# Mutating a minibinder against a GrpB family protein

Target, a GrpB family protein from Hyphomicrobiales: MSFIRRQSIEVVDYDPAWPKLFEEIRARIELLLLGLVTEIHHIGSTSVPGLCAKPKIDIDIIFRQPAKILEGIARMQATGDYTFHGELYQDNRWVFTTSQVSPGQRLYLSAPEHPAHLHRILFRDYLRRHPEEAATYATLKQRLAAEAINDWDHYTGGKGPFVTDIVNRAMAENSLKIGR

Starting binder, 68 residues: MVLRLSKEEALRLLEERKDEMDPVTYASHRARAEEGRLFVFVEVMGKSRVLPVEEDVPYDMVEIMAGY

Backbone model:
Amino acid sequence: MSFIRRQSIEVVDYDPAWPKLFEEIRARIELLLLGLVTEIHHIGSTSVPGLCAKPKIDIDIIFRQPAKILEGIARMQATGDYTFHGELYQDNRWVFTTSQVSPGQRLYLSAPEHPAHLHRILFRDYLRRHPEEAATYATLKQRLAAEAINDWDHYTGGKGPFVTDIVNRAMAENSLKIGR
Amino acid sequence: MVLRLSKEEALRLLEERKDEMDPVTYASHRARAEEGRLFVFVEVMGKSRVLPVEEDVPYDMVEIMAGY
């Protein structure tokens, strides 16, 4: 039994190269998972122009149907380029990350209309439309990273209330649009 | 909390937690542990995982607000 040193939390300024990097990743995933997936989305803070972020490209990969996910996992594992973390959140999403690349990729494989995907899209799109709230989130993340000093629970838990509030506002806006 | 696991500890914990995993995740993790892949036990916000790693566990892997 041995101890592992916890990593520091780093939030960096928005990099305008991130959208192009996402498109390169998407093109690769489209080929790798040809016939299995219907949608590949850039999510998370790196998908919001001007927003500081941990330098990780978050990607939602939506499969045609749940049964296709197992084949997708096998194809991704066969490349040797990804680390499989299983159904990490126990919510019917399967997670891969890239190894030893910068910025890293976090890839979430799910069925159509998965609630976690829908909420992440709502969050992304709301912050894209409301740059003042993106700025509020940036300030919050920078404060939490400075306070955390290797405390993952503090950083991760501290974002929760803001994320929930934004998702709720985004849902309310969409309900008004649908009703008109 | 992060603890580096021996091969034997990883195999034991994976078997103990088998019913908490889908069959594909269990099979993959067990195969990696049998091959000698390094595993860690990670507890964040009262939830724990047994995960394969290449290096020190990046906190990004255990972030419950990941993708926001």
């Amino acid at each position: 039994m041995s101890f592992i040193r916890r990593q520091s939390i780093e939030v960096v300024d928005y990099d305008p190269a991130w959208p192009k990097l996402f498109e390169e990743i998407r093109a690769r995933i489209e080929l790798l998972l040809l016939g299995l997936v219907t949608e590949i989305h850039h999510i998370g803070s790196t998908s919001v122009p001007g927003l500081c972020a941990k330098p990780k490209i978050d990607i939602d990969i939506i499969f045609r149907q749940p049964a296709k996910i197992l084949e997708g996992i096998a194809r991704m594992q066969a490349t040797g380029d990804y680390t499989f973390h299983g159904e990490l959140y126990q919510d019917n999403r399967w997670v891969f990350t890239t190894s030893q690349v910068s910025p890293g990729q976090r890839l979430y494989l799910s069925a159509p209309e998965h609630p976690a995907h829908l909420h992440r899209i709502l969050f992304r799109d709301y912050l894209r439309r409301h740059p003042e709230e993106a700025a509020t989130y940036a300030t919050l993340k920078q404060r939490l990273a400075a306070e955390a000093i290797n405390d993952w629970d503090h950083y991760t838990g501290g974002k929760g209330p803001f994320v929930t509030d934004i998702v709720n506002r985004a849902m309310a806006e969409n309900s008004l649009k649908i009703g008109r | 909390m992060v603890l580096r696991l021996s091969k034997e500890e990883a195999l034991r914990l994976l078997e103990e937690r088998k019913d908490e995993m889908d069959p594909v995740t269990y099979a993959s993790h067990r195969a990696r542990a049998e091959e000698g892949r390094l595993f860690v036990f990670v507890e964040v916000m009262g939830k724990s995982r047994v995960l394969p790693v290449e290096e020190d566990v990046p906190y990004d892997m255990v972030e419950i607000m990941a993708g926001y």

The site spans the target's N-terminal tail, its T83–Q90 strand and loop, a basic cluster (K54, R106, K159) and the helix carrying its W152. The binder lays strand 1 along the tail, helix 2 against the target strand, and helix 3 by the basic cluster.

All structures and binding changes here come from a model's predictions, not from measurement. Each step mutates the template, the best design so far. Residues are the binder's unless marked as the target's.

## Step 1: R32->Q and M45->N

After R32->Q and M45->N, the binder is predicted to bind tighter. Loop residue M45 lies against target D153 and G157, whereas N45 has no lasting contact. Position 32 only grazes the target in either form. Elsewhere, the backbones of E20 and P52 gain hydrogen bonds to target Q90 and H85. Neither mutation can be credited alone, and both enter the template.

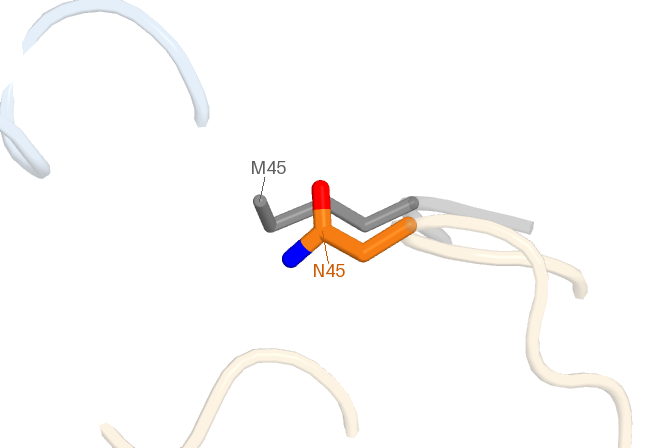
M45->N, with the old binder laid onto the new pose, the old side chain gray and the new orange; target residues, blue in close-ups, are too distant to draw. In every panel, a dashed line is a polar contact in that particular model; the discussion ignores those that don't recur across predictions.

## Step 2: P58->V

The predicted interface with P58->V is far better than the template's. In helix 3, proline makes no steady contact, while valine packs against target I4, which Y59 now also engages. Added hydrophobic contact and a more regular helix may both contribute. V58 is kept.

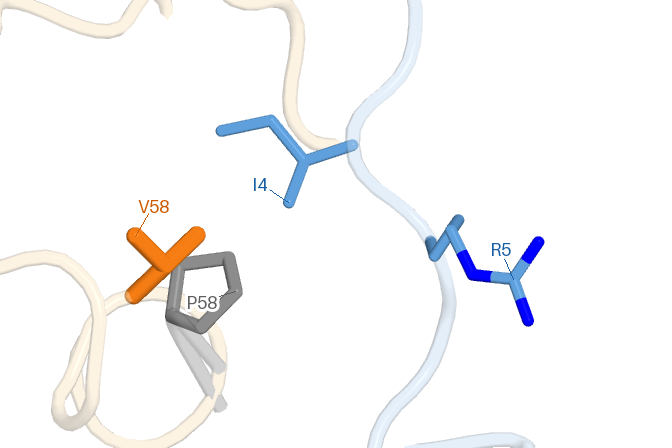
P58->V with target I4 and R5.

## Step 3: V53->Y

Incorporating V53->Y is predicted to reduce affinity sharply. The loop valine skims target T83 and H85, but tyrosine meets target I4 and W152 in a shifted pose. H29 and P52 lose their hydrogen bonds to target H85, suggesting that the ring fits only at the expense of the strand contacts. V53 stays.

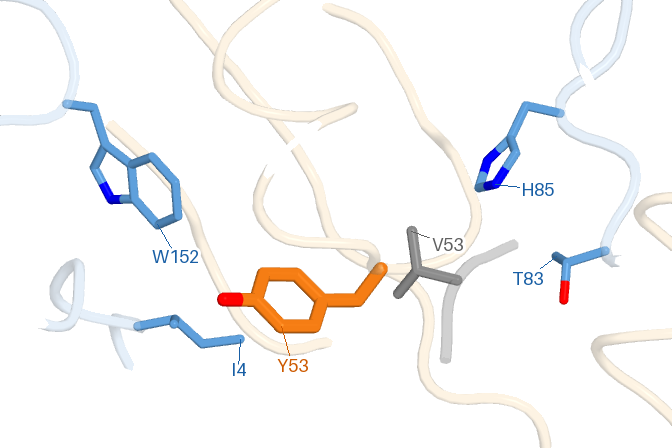
V53->Y with target I4, T83, H85 and W152.

## Step 4: D22->R and R37->Y

Due to D22->R and R37->Y, the modelled interaction is badly undermined. R22 turns a like-charge approach to target E87 into a salt bridge and also reaches target N92 and W94. Y37, however, drops the arginine's hydrogen bond to target T83. That loss may outweigh the new contacts, though the two effects are not separated. Neither mutation is kept.

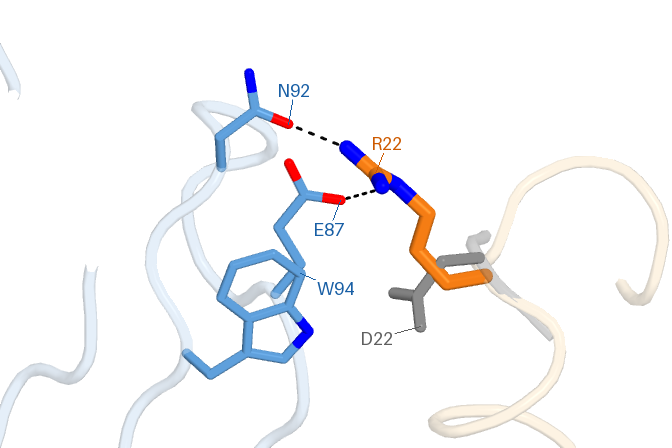
D22->R with target E87, N92 and W94.

## Step 5: Q32->Y and M61->L

Following Q32->Y and M61->L, the binder is expected to bind about as tightly as the template. Where Q32 brushes target F84, Y32 bonds to its backbone and packs against target T83 and F84. L61 retains methionine's contact with target H85 but not with target L88. Gain and loss may cancel, and the template stands.

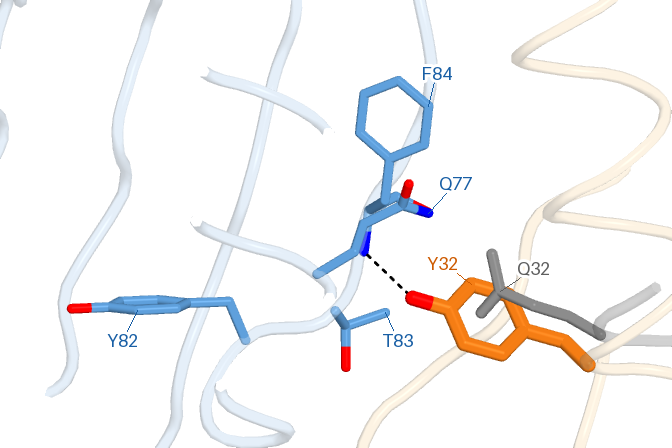
Q32->Y with target Q77, Y82, T83 and F84.

## Step 6: R49->L

After R49->L, the binder is predicted to bind much more loosely. From strand 3, arginine hydrogen-bonds to the backbone of target L88 and rests against target L88 and Q90. Leucine keeps only the packing with target L88, so the long polar side chain appears to matter. R49 stays.

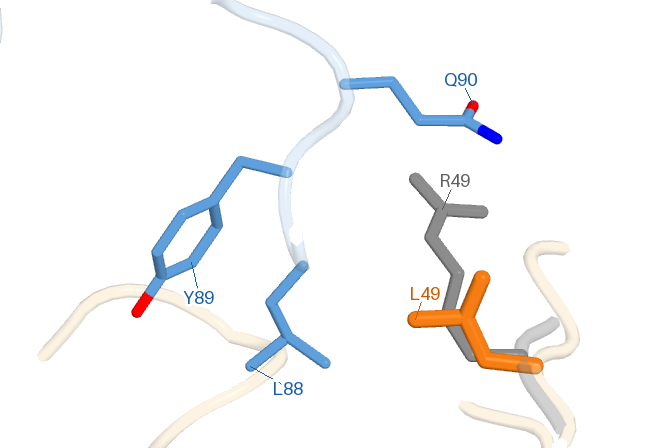
R49->L with target L88, Y89 and Q90.

## Step 7: D56->R

The predicted interface with D56->R is far worse than the template's. D56, in helix 3, hydrogen-bonds to target S99. The variant cannot be placed reliably, so its contacts are unknown; a long cation may simply not suit a place held by a short acceptor. D56 stays.

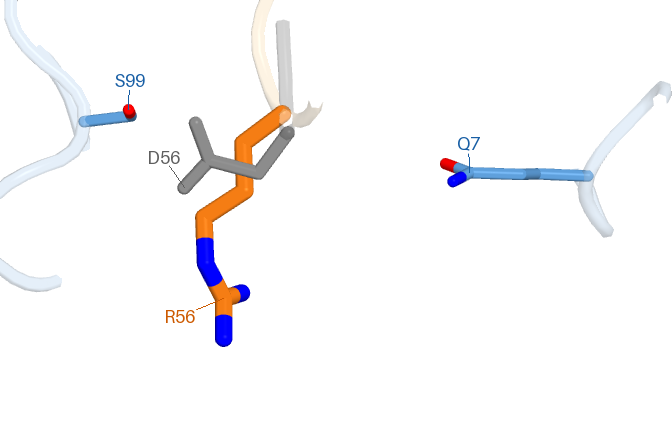
D56->R with target Q7 and S99.

## Step 8: L3->A

Incorporating L3->A is predicted to leave affinity about the same. Both residues touch target M1 and F3 from strand 1, so leucine's extra bulk seems dispensable. The template keeps L3.

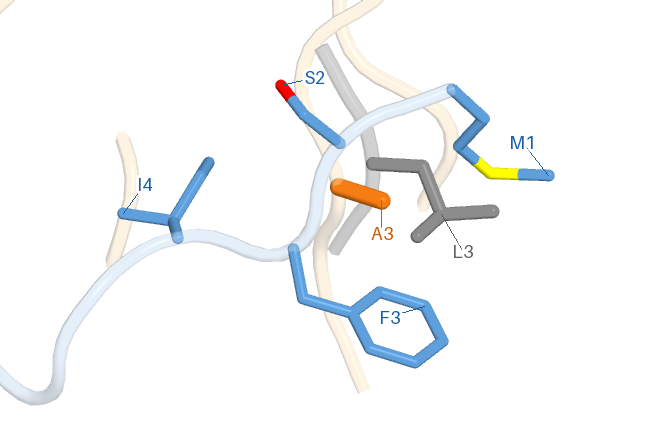
L3->A with target M1, S2, F3 and I4.

## Step 9: R37->Q and E63->L

Due to R37->Q and E63->L, the computed interaction is greatly weakened. E63 in helix 3 forms salt bridges with target K54, R106 and K159, while leucine lies against target T156 in a shifted pose. Q37 also loses the bond to target T83. Removing an acid from the basic cluster is plausibly costly, but either mutation could be responsible. Both are discarded.

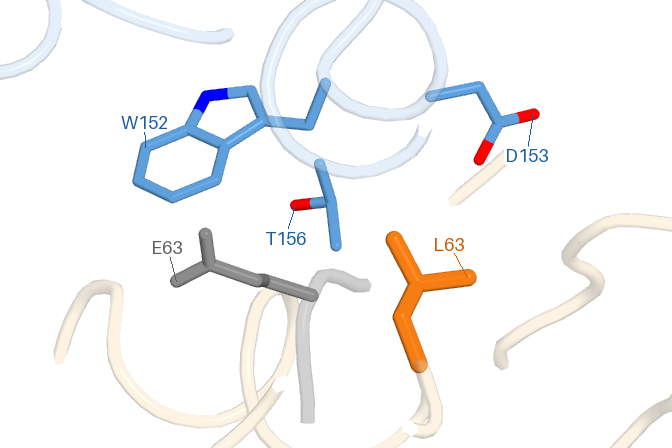
E63->L with target W152, D153 and T156, the old binder laid onto the new pose.

## Step 10: P52->E

Following P52->E, the binder is expected to bind far less tightly. The backbone bond from this strand 3 position to target H85 survives, but R37 lets go of target T83 and R49 of target Q90. Proline's rigidity may help position these contacts. P52 stays.

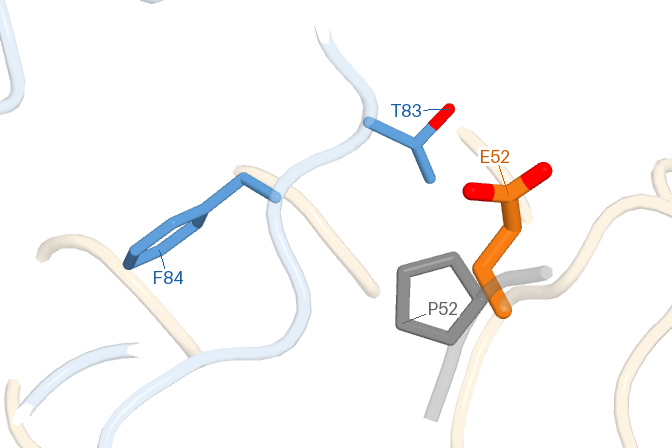
P52->E with target T83 and F84.

## Step 11: Y59->D

After Y59->D, the binder is predicted to bind tighter. From helix 3, tyrosine contacts target I4 through Q7 and W152, and bonds to the tail's backbone. Aspartate keeps only target W152, while V62 gains contact with target D153. The contacts do not readily explain the gain; an acid may suit the basic surroundings, although D59 shows no salt bridge. D59 joins the template.

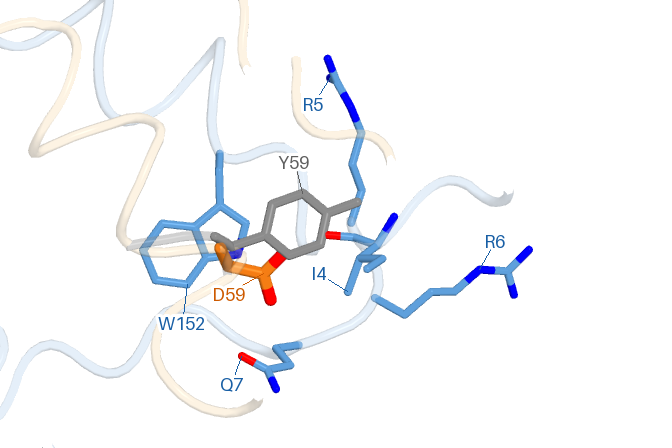
Y59->D with target I4, R5, R6, Q7 and W152.

## Step 12: D59->F

The predicted interface with D59->F is worse than the template's. Phenylalanine touches target Q7 as well as W152, but V62 loses target D153. Both aromatic residues trail aspartate here, suggesting that small size or negative charge counts for more than extra packing. D59 stays.

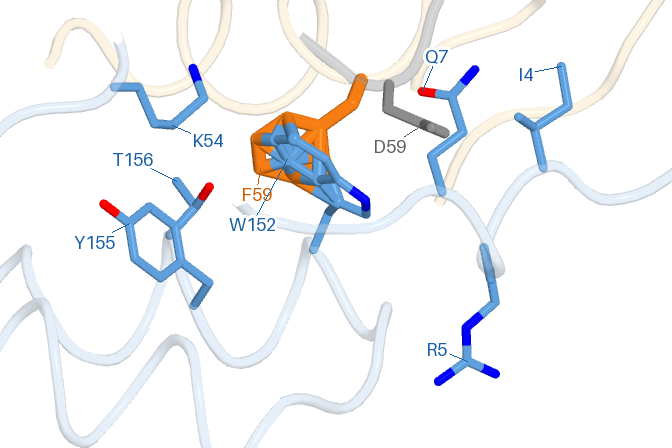
D59->F with target I4, R5, Q7, K54, W152, Y155 and T156.

## Step 13: R4->P

Incorporating R4->P is predicted to cut affinity steeply. Proline retains arginine's contact with target I4 and adds target M1, while M61 loses target L88. The local contacts offer little explanation; proline, lacking a backbone NH, may disturb strand 1. R4 stays.

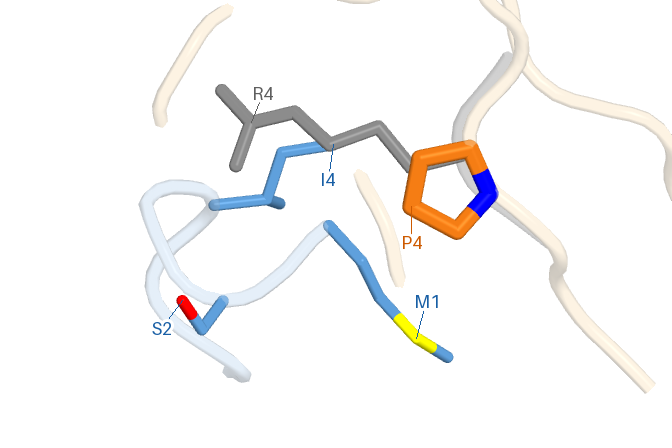
R4->P with target M1, S2 and I4.

## Step 14: R37->D and I64->K

Due to R37->D and I64->K, the modelled interaction is severely undermined, and no trustworthy pose emerges. In the template, R37 bonds to target T83, and I64 in helix 3 packs against target R106. Lysine there could be repelled by the basic cluster, but its effect is not isolated. Neither mutation is kept.

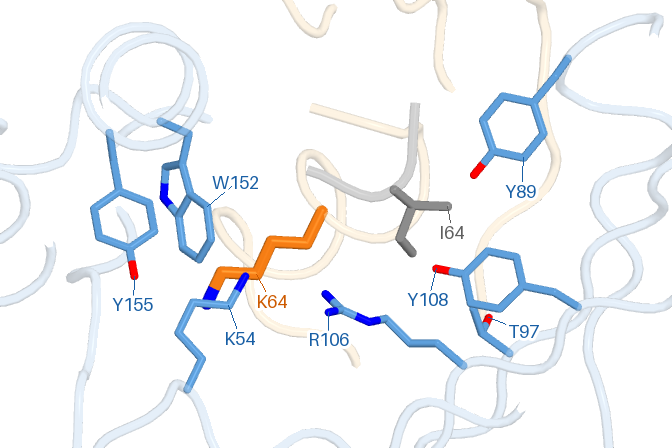
I64->K with target residues including K54, Y89 and R106, the variant laid onto the earlier pose.

## Step 15: V2->H and P52->N

Following V2->H and P52->N, the binder is expected to bind less tightly. H2 gives up valine's faint contact with target I4. N52 keeps the backbone bond to target H85, but both it and R37 lose target T83. This echoes step 10 and points to the proline, though H2 may contribute. The template stands.

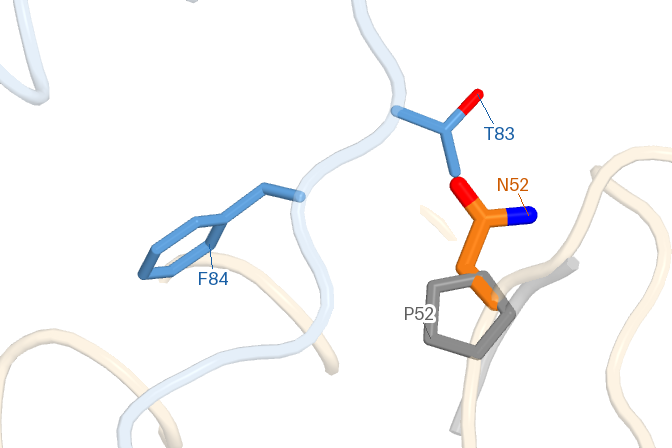
P52->N with target T83 and F84.

## Step 16: E54->L

After E54->L, the binder is predicted to bind far more loosely. The loop glutamate hydrogen-bonds to both the backbone and side chain of target S99. Leucine merely rests against that serine, and D56 loses its bond to it too. This target loop appears to need polar partners, and E54 stays.

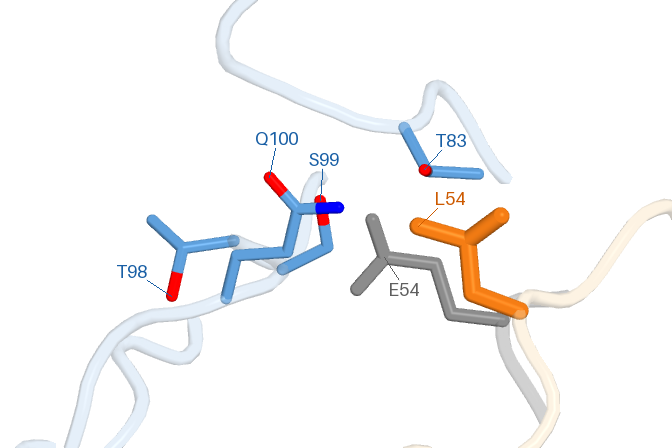
E54->L with target T83, T98, S99 and Q100.

## Step 17: E9->N

The predicted interface with E9->N is worse than the template's. Both residues only graze target M1, so contacts do not explain the result. Asparagine's lower helix propensity might unsettle helix 1. E9 stays.

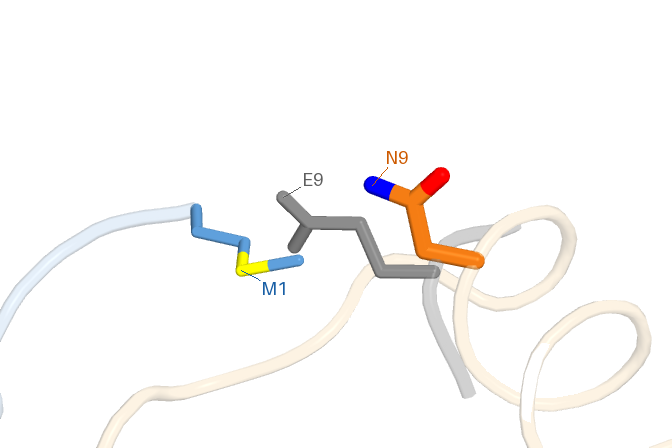
E9->N with target M1.

## Step 18: V24->W

Incorporating V24->W is predicted to make little difference to affinity. Valine in helix 2 scarcely reaches target L70 and I73, while tryptophan packs against target L70. Neighbouring T25 trades target G86 and E87 for target F84, perhaps offsetting any gain. V24 stays.

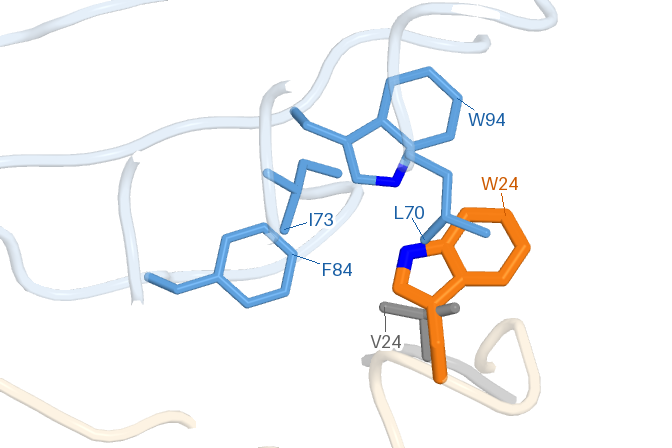
V24->W with target L70, I73, F84 and W94.

## Final design: R32->Q, M45->N, P58->V and Y59->D

The best design is the template from step 11, with a confidently modelled interface and predicted binding far better than at the start.

Final sequence: MVLRLSKEEALRLLEERKDEMDPVTYASHRAQAEEGRLFVFVEVNGKSRVLPVEEDVVDDMVEIMAGY

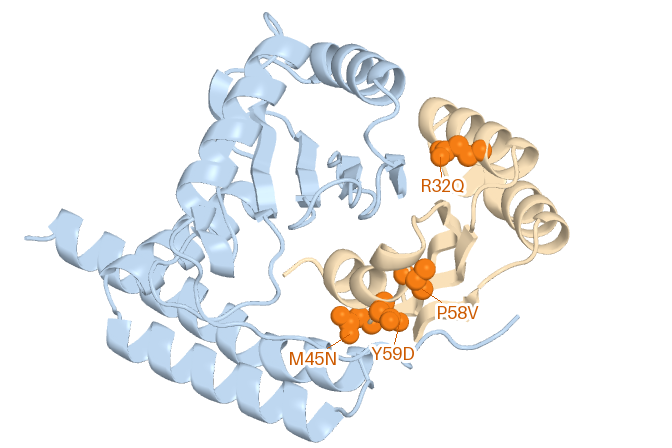
The final complex, with the target pale blue, the binder pale orange and side chains that differ from the start as orange spheres.

## What this target wants

The predictions favor an acidic helix 3, with D60 and E63 pairing with the target's basic cluster and aspartate rather than an aromatic ring at 59. They prefer valine to proline at 58, and nonpolar V57, M61, V62, I64 and M65 supply the surrounding packing.

Beyond that packing, they favor hydrogen-bonding side chains: E54 and D56 at target S99, R49 at the backbone of target L88, and probably R37 at target T83, although R37 is never mutated alone. Proline at 52 and a compact residue at 53 suit the target strand.

The predictions disfavor leucine at 49 or 54, arginine at 56, tyrosine at 53, proline at 4 and asparagine at 9. Paired mutations also caution against removing an acid or adding a base beside the basic cluster. Positions 3, 24, 32 and 61 tolerate the changes tried, and extra contacts alone are a poor guide to predicted affinity.